# Swapping side chains on a nanobody against a Paenibacillus sigma-70 factor

The target is a DNA-directed RNA polymerase sigma-70 factor from Paenibacillus, possibly just one domain of it.

Target sequence: MDEKEWTVHARHGDELAFNQLVSLHKRKLYSIAYSYLRNEADALEALQDSVCKAWLKKATLKDRDAFLPWITRILINGCIDELKRKQRVLPQSHAAYEGTHEMMSIYRMDLEIALARLKPKYRHVLTLKYYHDMTLPDIAKILDRPEGTIKTWLHQALKQVRKQINKGGEQYYGASGKLPASRN

Starting nanobody: EVQLVESGGGLVQPGGSLRLSCAASGFTSDILVLSWVRQAPGKGLEWVATILTFVPMTDYVDSVKGRFTISRDNAKKSLYLQMNSLRAEDTAVYYCAAGRSAIGRRNLYFDYRGQGTLVTVSS

Predicted complex (target, then binder):
Amino acid sequence: MDEKEWTVHARHGDELAFNQLVSLHKRKLYSIAYSYLRNEADALEALQDSVCKAWLKKATLKDRDAFLPWITRILINGCIDELKRKQRVLPQSHAAYEGTHEMMSIYRMDLEIALARLKPKYRHVLTLKYYHDMTLPDIAKILDRPEGTIKTWLHQALKQVRKQINKGGEQYYGASGKLPASRN
Amino acid sequence: EVQLVESGGGLVQPGGSLRLSCAASGFTSDILVLSWVRQAPGKGLEWVATILTFVPMTDYVDSVKGRFTISRDNAKKSLYLQMNSLRAEDTAVYYCAAGRSAIGRRNLYFDYRGQGTLVTVSS
Repeated sequence: MDEKEWTVHARHGDELAFNQLVSLHKRKLYSIAYSYLRNEADALEALQDSVCKAWLKKATLKDRDAFLPWITRILINGCIDELKRKQRVLPQSHAAYEGTHEMMSIYRMDLEIALARLKPKYRHVLTLKYYHDMTLPDIAKILDRPEGTIKTWLHQALKQVRKQINKGGEQYYGASGKLPASRN
Repeated sequence: EVQLVESGGGLVQPGGSLRLSCAASGFTSDILVLSWVRQAPGKGLEWVATILTFVPMTDYVDSVKGRFTISRDNAKKSLYLQMNSLRAEDTAVYYCAAGRSAIGRRNLYFDYRGQGTLVTVSS
């Protein structure tokens, strides 16, 4: 049974199908939650809560929708709500941070500052695209916007990050080690 | 009416094992989270472990990882906590808890809680 078939069964309350979908994506969902919350216990709690919310809302998952973008939207909203409740500014600035090497920590600190200054919509697009390697169509589903809008937001987000990095006189590095894609 | 009744507590030596049970009834479809919490003598409540009711997704406080296992049996409407390699600091009244959300469990936000069962780990 492929993921699309599991999605159809899960939408109708099949617990086994729902468990298969959660298991398939749990590692990526945890990584996303951790990128927002920067705390293992908080990330696991947010993940479990998002699975609960997804279960309650399973009828809203349409046959043509992919499970991962749909549940990721629920997760991101939950993470943002948690950050607002706790009023944690620093965890948001650490959302793209994953290295433990001292040299990488220094460069990631500059990037974290630049990311923290972005409007939330731009930060979400950059995080999903470059740290979590999601496709533009999936990001569009996650953020509930047309794909053309996501392309525009990505362009604006990269422009703003480059402006911040160049103002500081240092080269730009992402958490994945990749430079932003060339302009399309 | 939601009812949670714990059992299985007792006196056990350090390094020993004990299995707690919680009989659960009256759940509505929005009760999705089952947990164990504990209160050591003279201390506040502490979250121990959580399991979801519809998928076998679990989480534990760091101090019990690898020693405790939370599980459930939907046919018997029961929640369990298998406690192995018990230590004196595990001495507490253990409560079964239930809720609609996994958020706030470390702040002990639960919709329902049982009366508790005492576990004493002592020579």

All structures and binding outcomes here are model predictions, not experimental results. Residues are numbered sequentially along each chain, not by an antibody scheme.

The nanobody, our first working design, sits on a helical surface. Its L32 in CDR1 and L52, F54 and M57 in CDR2 cover a largely hydrophobic patch around target V51 and C52. Its CDR3 follows an acidic strip formed by target D42, E45 and D49.

## Trial 1

Problem: In CDR3, G99 has no steady target contact, R100 grazes target C52, and I103 rests against target E45 and D49. What does G99A+R100K+I103R do?

Solution: Computed binding goes down sharply, and no reliable pose emerges. The loss cannot be assigned to any one swap.

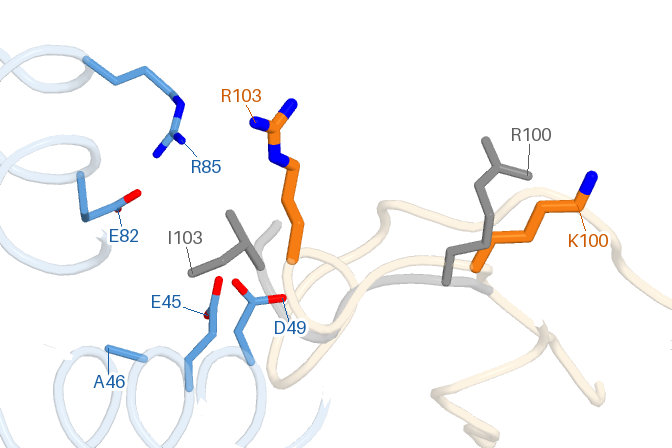
I103R and R100K overlaid on the earlier pose near target E45, D49 and E82, with old side chains gray, new ones orange and target residues blue. In every panel, a dashed line is a polar contact in that particular model; the discussion ignores those that don't recur across predictions.

## Trial 2

Problem: Binder L52 touches target V51 and C52, I103 touches target E45 and D49, and R106 forms salt bridges with target D42 and E45. How does L52F+I103K+R106Y fare?

Solution: The variant is far less likely to bind, by the model, and cannot be placed with confidence. Losing the charge at binder 106 or crowding binder 52 could be responsible.

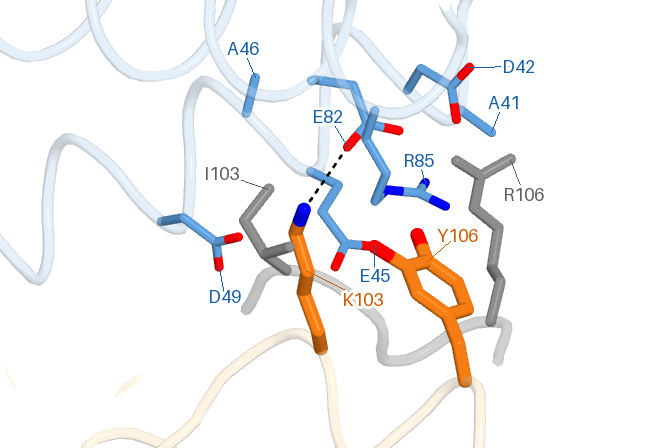
I103K and R106Y near target D42, E45 and D49.

## Trial 3

Problem: In CDR1, L32 lies against target C52 and L56. What follows from L32W?

Solution: Computed binding goes down steeply, with no convincing pose. Tryptophan is also hydrophobic, so its bulk is the likelier difficulty.

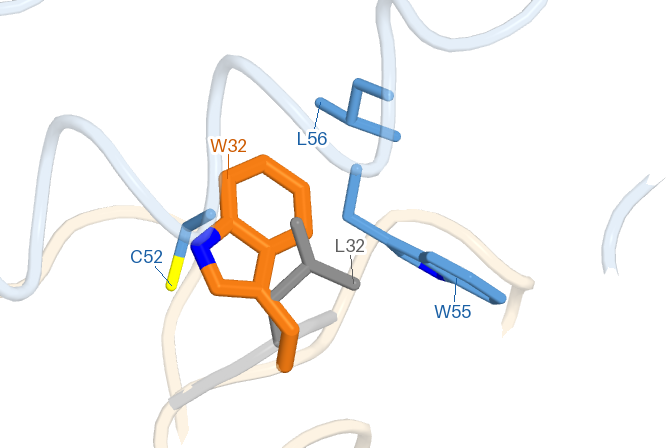
L32W beside target C52, W55 and L56.

## Trial 4

Problem: In CDR3, R105 leans on target E45 and hydrogen-bonds to target Q48. What does R105F do?

Solution: By the model, the nanobody is much less likely to bind, and its placement is uncertain. A nonpolar ring probably suits this acidic, polar spot poorly.

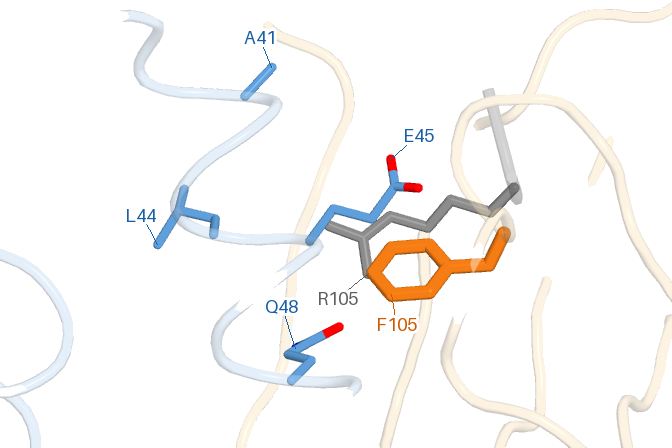
R105F overlaid on the earlier pose near target L44, E45 and Q48.

## Trial 5

Problem: Binder D30 has no steady partner, F54 nestles among target E15, F18, V51, C52 and W55, and R106 pairs with target D42 and E45. What comes of D30S+F54Q+R106S?

Solution: Computed binding goes far down, leaving no dependable pose. Removing the aromatic ring and removing the salt bridges are both plausible causes.

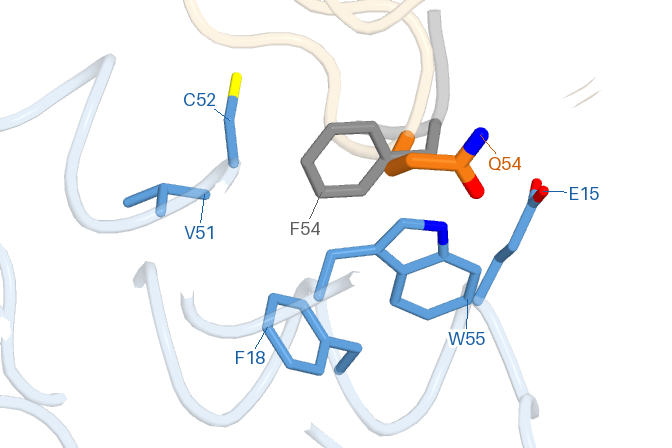
F54Q overlaid on the earlier pose near target F18, V51 and W55.

## Trial 6

Problem: Binder F54 sits between target F18 and W55, M57 touches target K26, L47, Q48 and V51, and R105 meets target E45 and Q48. How does F54M+M57L+R105H compare?

Solution: It is far less likely to bind, by the model, which settles on no pose. The CDR2 swaps stay hydrophobic but change shape, while histidine is mostly uncharged. Either change might matter.

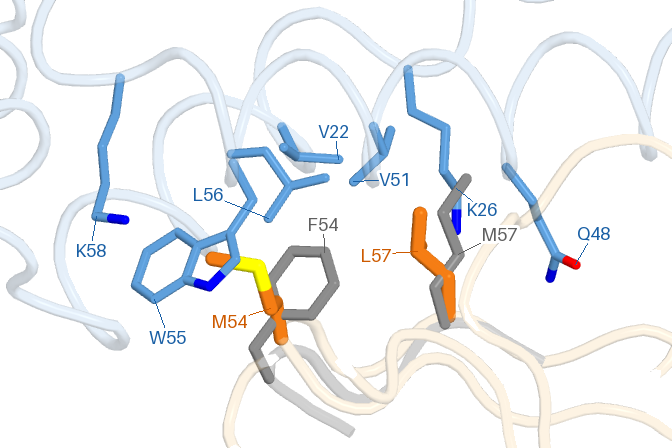
F54M and M57L overlaid on the earlier pose near target K26, Q48, V51 and W55.

## Trial 7

Problem: Binder S101 hydrogen-bonds to target D49, and I103 rests on target E45 and D49. What does S101A+I103R do?

Solution: Computed binding goes up, and this becomes the working design. Binder A101 gives up the hydrogen bond, but R103 forms salt bridges with target D49 and E82. Its backbone hydrogen-bonds to target D49, and it also bonds to the backbone of target G78. These gains probably outweigh repulsion from nearby target K53 and R85, though neither swap is tested alone.

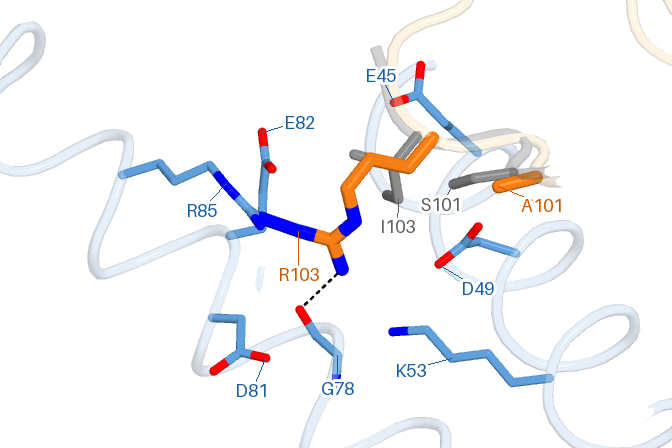
I103R and S101A near target D49, K53, G78, E82 and R85.

## Trial 8

Problem: In CDR2, T58 grazes target Q48 and D59 touches target L44, while CDR3's R103 bridges target D49 and E82. What follows from T58D+D59L+R103K?

Solution: Computed binding goes down. Binder D58 still only grazes target Q48, and L59 spreads over target L44, E45 and Q48. Binder K103 makes neither salt bridge, and R105 loses its bond to target Q48. Lysine may lack the reach and hydrogen-bonding range that arginine offers here.

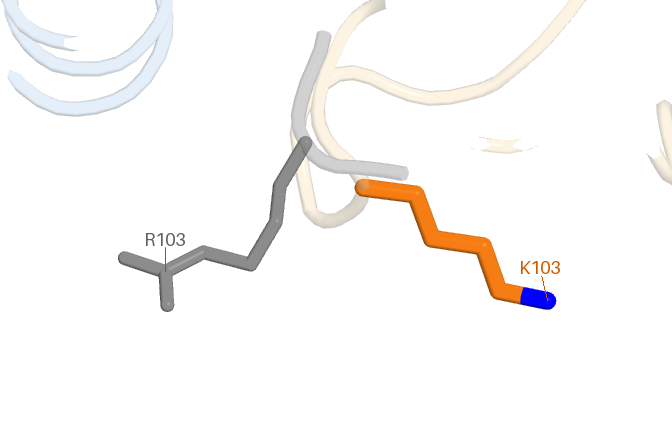
R103K, with the old binder overlaid on the new pose.

## Trial 9

Problem: Binder D59 touches target L44, A102 fits against target Q48 and D49, and R106 engages target A41, D42 and E45. How does D59L+A102I+R106N fare?

Solution: The design is less likely to bind, by the model. Binder L59 again adds contact with target E45 and Q48, but I102 and N106 have no steady partners, and R103 loses its backbone bond to target D49. A loosened CDR3 seems to cost more than leucine adds.

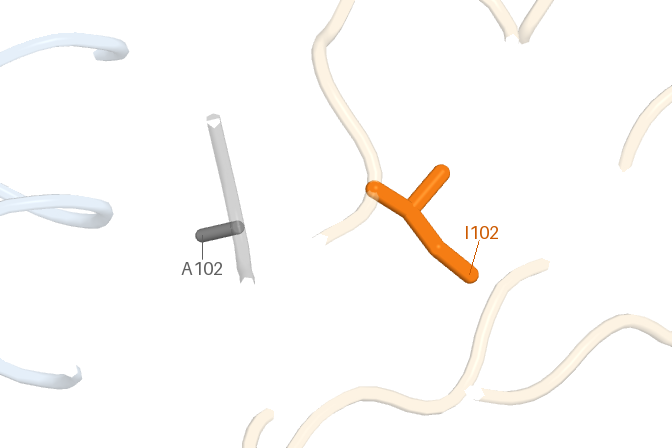
A102I, with the old binder overlaid on the new pose.

## Trial 10

Problem: In CDR3, Y109 makes no lasting contact with the target. What does Y109S do?

Solution: Computed binding goes up, and the swap joins the working design. Serine makes no lasting contact either, so contacts do not explain the gain. An effect on loop shape is possible.

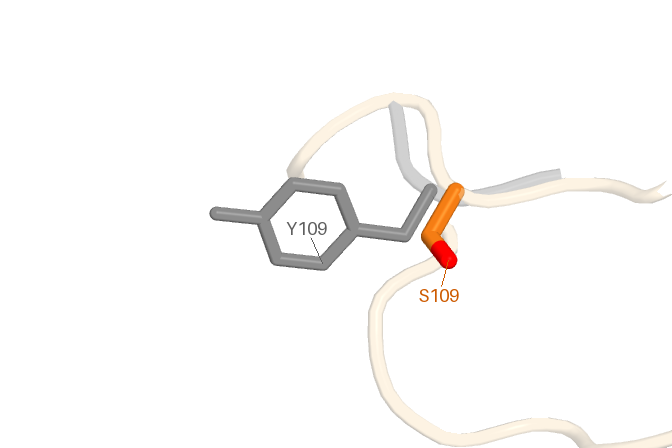
Y109S, with no target residue close enough to draw.

## Trial 11

Problem: Binder A102 touches target Q48 and D49, R103 pairs with target D49 and E82, and R106 with target D42 and E45. What comes of A102P+R103I+R106K?

Solution: Computed binding goes down. Binder P102 touches target D49 and C52, and K106 keeps both salt bridges while adding one to target E82. Binder I103 holds nothing steadily, so losing that arginine is a likely cause, although proline could also strain the loop.

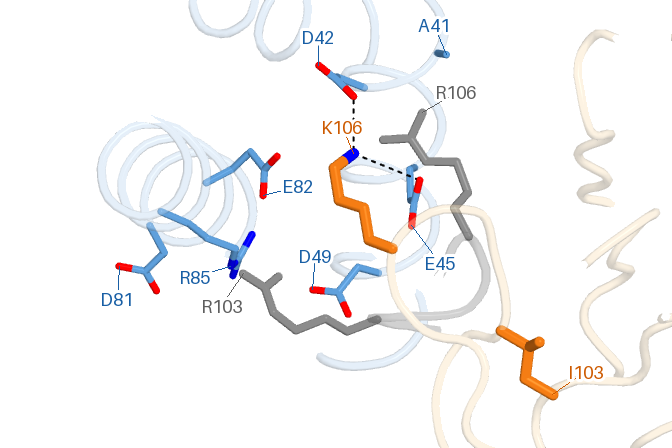
R106K and R103I near target D42, E45, D49 and E82.

## Trial 12

Problem: Binder L32 lies against target C52, W55 and L56, and the backbone of T58 hydrogen-bonds to target Q48. What does L32K+T58Y do?

Solution: By the model, the variant is much less likely to bind. It adopts a different pose, with binder K32 pairing with target E112 near target R38, and Y58 against target Y173 and G174. The original hydrophobic patch may reject a charge, though the tyrosine could contribute too.

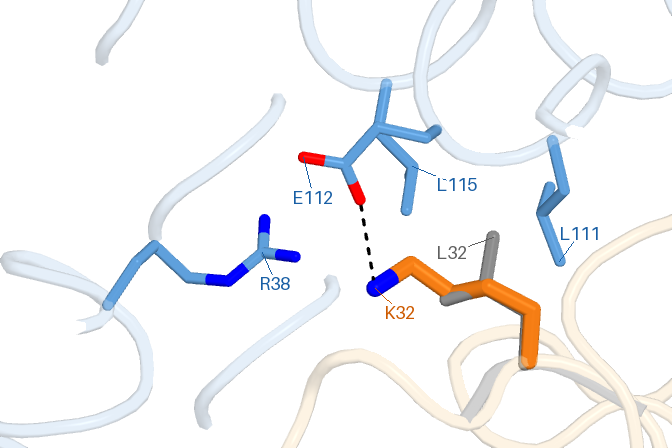
L32K near target R38, L111 and E112, with the old binder overlaid on the new pose.

## Trial 13

Problem: Binder A102 sits against target Q48 and D49. What follows from A102G?

Solution: Computed binding goes down. Glycine only brushes target D49, and neighboring binder R103 loses its backbone bond to that residue. Alanine's methyl group probably both fills space and steadies the loop.

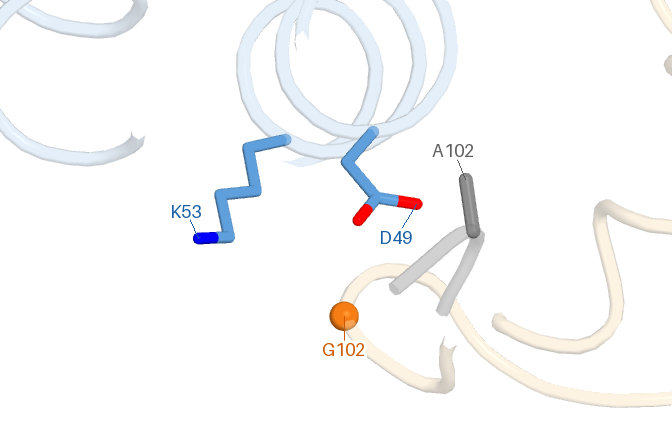
A102G near target D49 and K53, with the old binder overlaid on the new pose.

## Trial 14

Problem: Binder D59 touches target L44, while R106 lies on target A41 and bridges target D42 and E45. How does D59M+R106H fare?

Solution: Computed binding goes down a long way. Binder M59 covers target L44, E45 and Q48, but H106 has no steady contact. Binder R105 gains a salt bridge to target E45 and loses its bond to target Q48. Histidine is probably too short and too weakly charged to replace arginine.

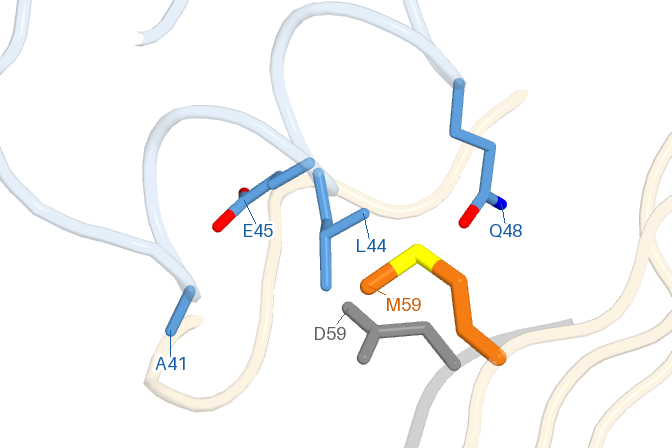
D59M beside target L44, E45 and Q48.

## Trial 15

Problem: Binder R106 pairs with target D42 and E45. What does R106F do alone?

Solution: The nanobody is far less likely to bind, by the model, and has no trustworthy pose. This single swap shows that the position matters, most likely because the two target acids favor a positive partner.

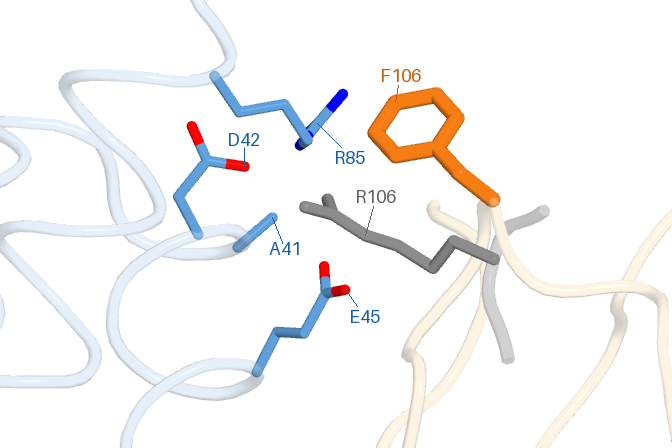
R106F near target A41, D42 and E45.

## Trial 16

Problem: In CDR2, V55 touches target N19, while CDR3's R100 and A101 have no steady partners. What comes of V55I+R100K+A101S?

Solution: Computed binding goes up, and all three swaps enter the working design. The larger binder I55 reaches target V22 as well as N19, and S101 restores the hydrogen bond to target D49. Either may explain the gain, which comes even though binder R103 loses its bridge to target E82.

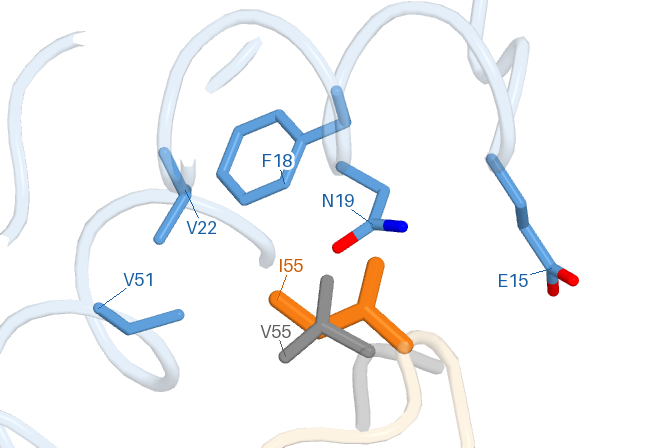
V55I beside target F18, N19 and V22.

## Trial 17

Problem: Binder F54 touches target E15, F18, V51, C52 and W55. What does F54L do?

Solution: Computed binding goes down. Leucine keeps target E15 and W55 but loses F18, V51 and C52. Filling this site apparently takes the ring's breadth as well as its hydrophobicity.

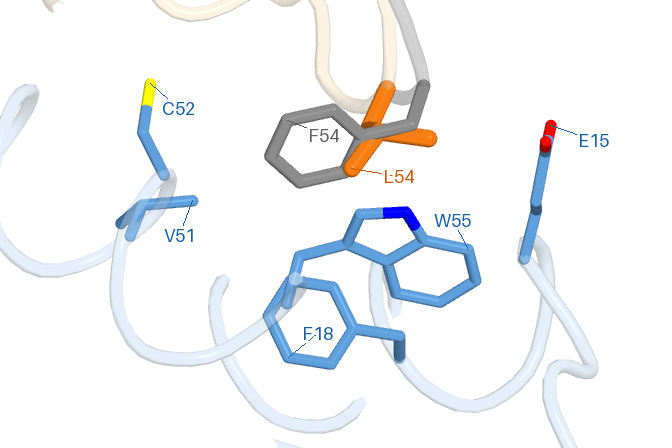
F54L among target E15, F18, V51, C52 and W55.

## Trial 18

Problem: In CDR2, T50 brushes target Q48, while CDR3's S101 hydrogen-bonds to target D49. How does T50F+S101G compare?

Solution: It is much less likely to bind, by the model. Binder F50 presses on target Q48, but M57 loses its backbone bond there and its contact with target L47, and L52 leaves target V51. Binder G101 lacks the bond to target D49. Crowding in CDR2 and a slacker CDR3 may both contribute.

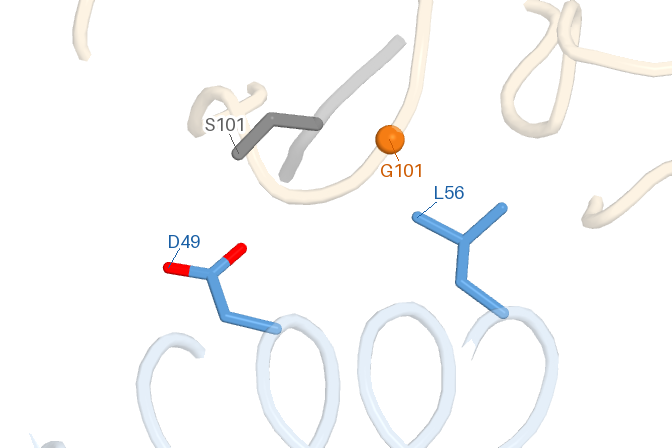
S101G near target D49 and L56.

## The final design and what the target wants

The best design comes from trial 16. It carries V55I+R100K+I103R+Y109S and is far more likely to bind than the start, by the model, with a confidently predicted interface.

Final sequence: EVQLVESGGGLVQPGGSLRLSCAASGFTSDILVLSWVRQAPGKGLEWVATILTFIPMTDYVDSVKGRFTISRDNAKKSLYLQMNSLRAEDTAVYYCAAGKSARGRRNLSFDYRGQGTLVTVSS

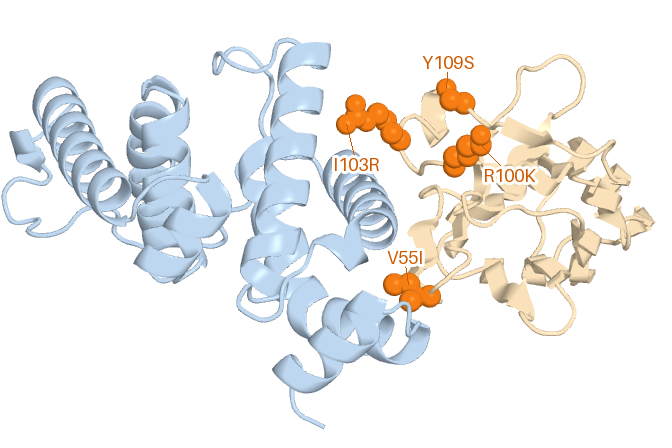
The final complex, with the target pale blue, the binder pale orange and side chains that differ from the start as orange spheres.

On the hydrophobic patch, the predictions favor closely fitted binder side chains: leucine at 32 and an aromatic ring at 54. Binder L52, I55 and M57 complete this surface, though none is tested alone.

Along the acidic strip, they favor arginines at binder 103, 105 and 106, facing target D49, E45 and D42, with single swaps supporting the last two. Small residues fit alongside, with binder S101 hydrogen-bonding to target D49 and A102 resting against it.

The predictions argue against tryptophan at binder 32, leucine at 54, glycine at 102 and uncharged rings at 105 or 106. With less certainty, they also disfavor a charge at 32 and bulk at 50.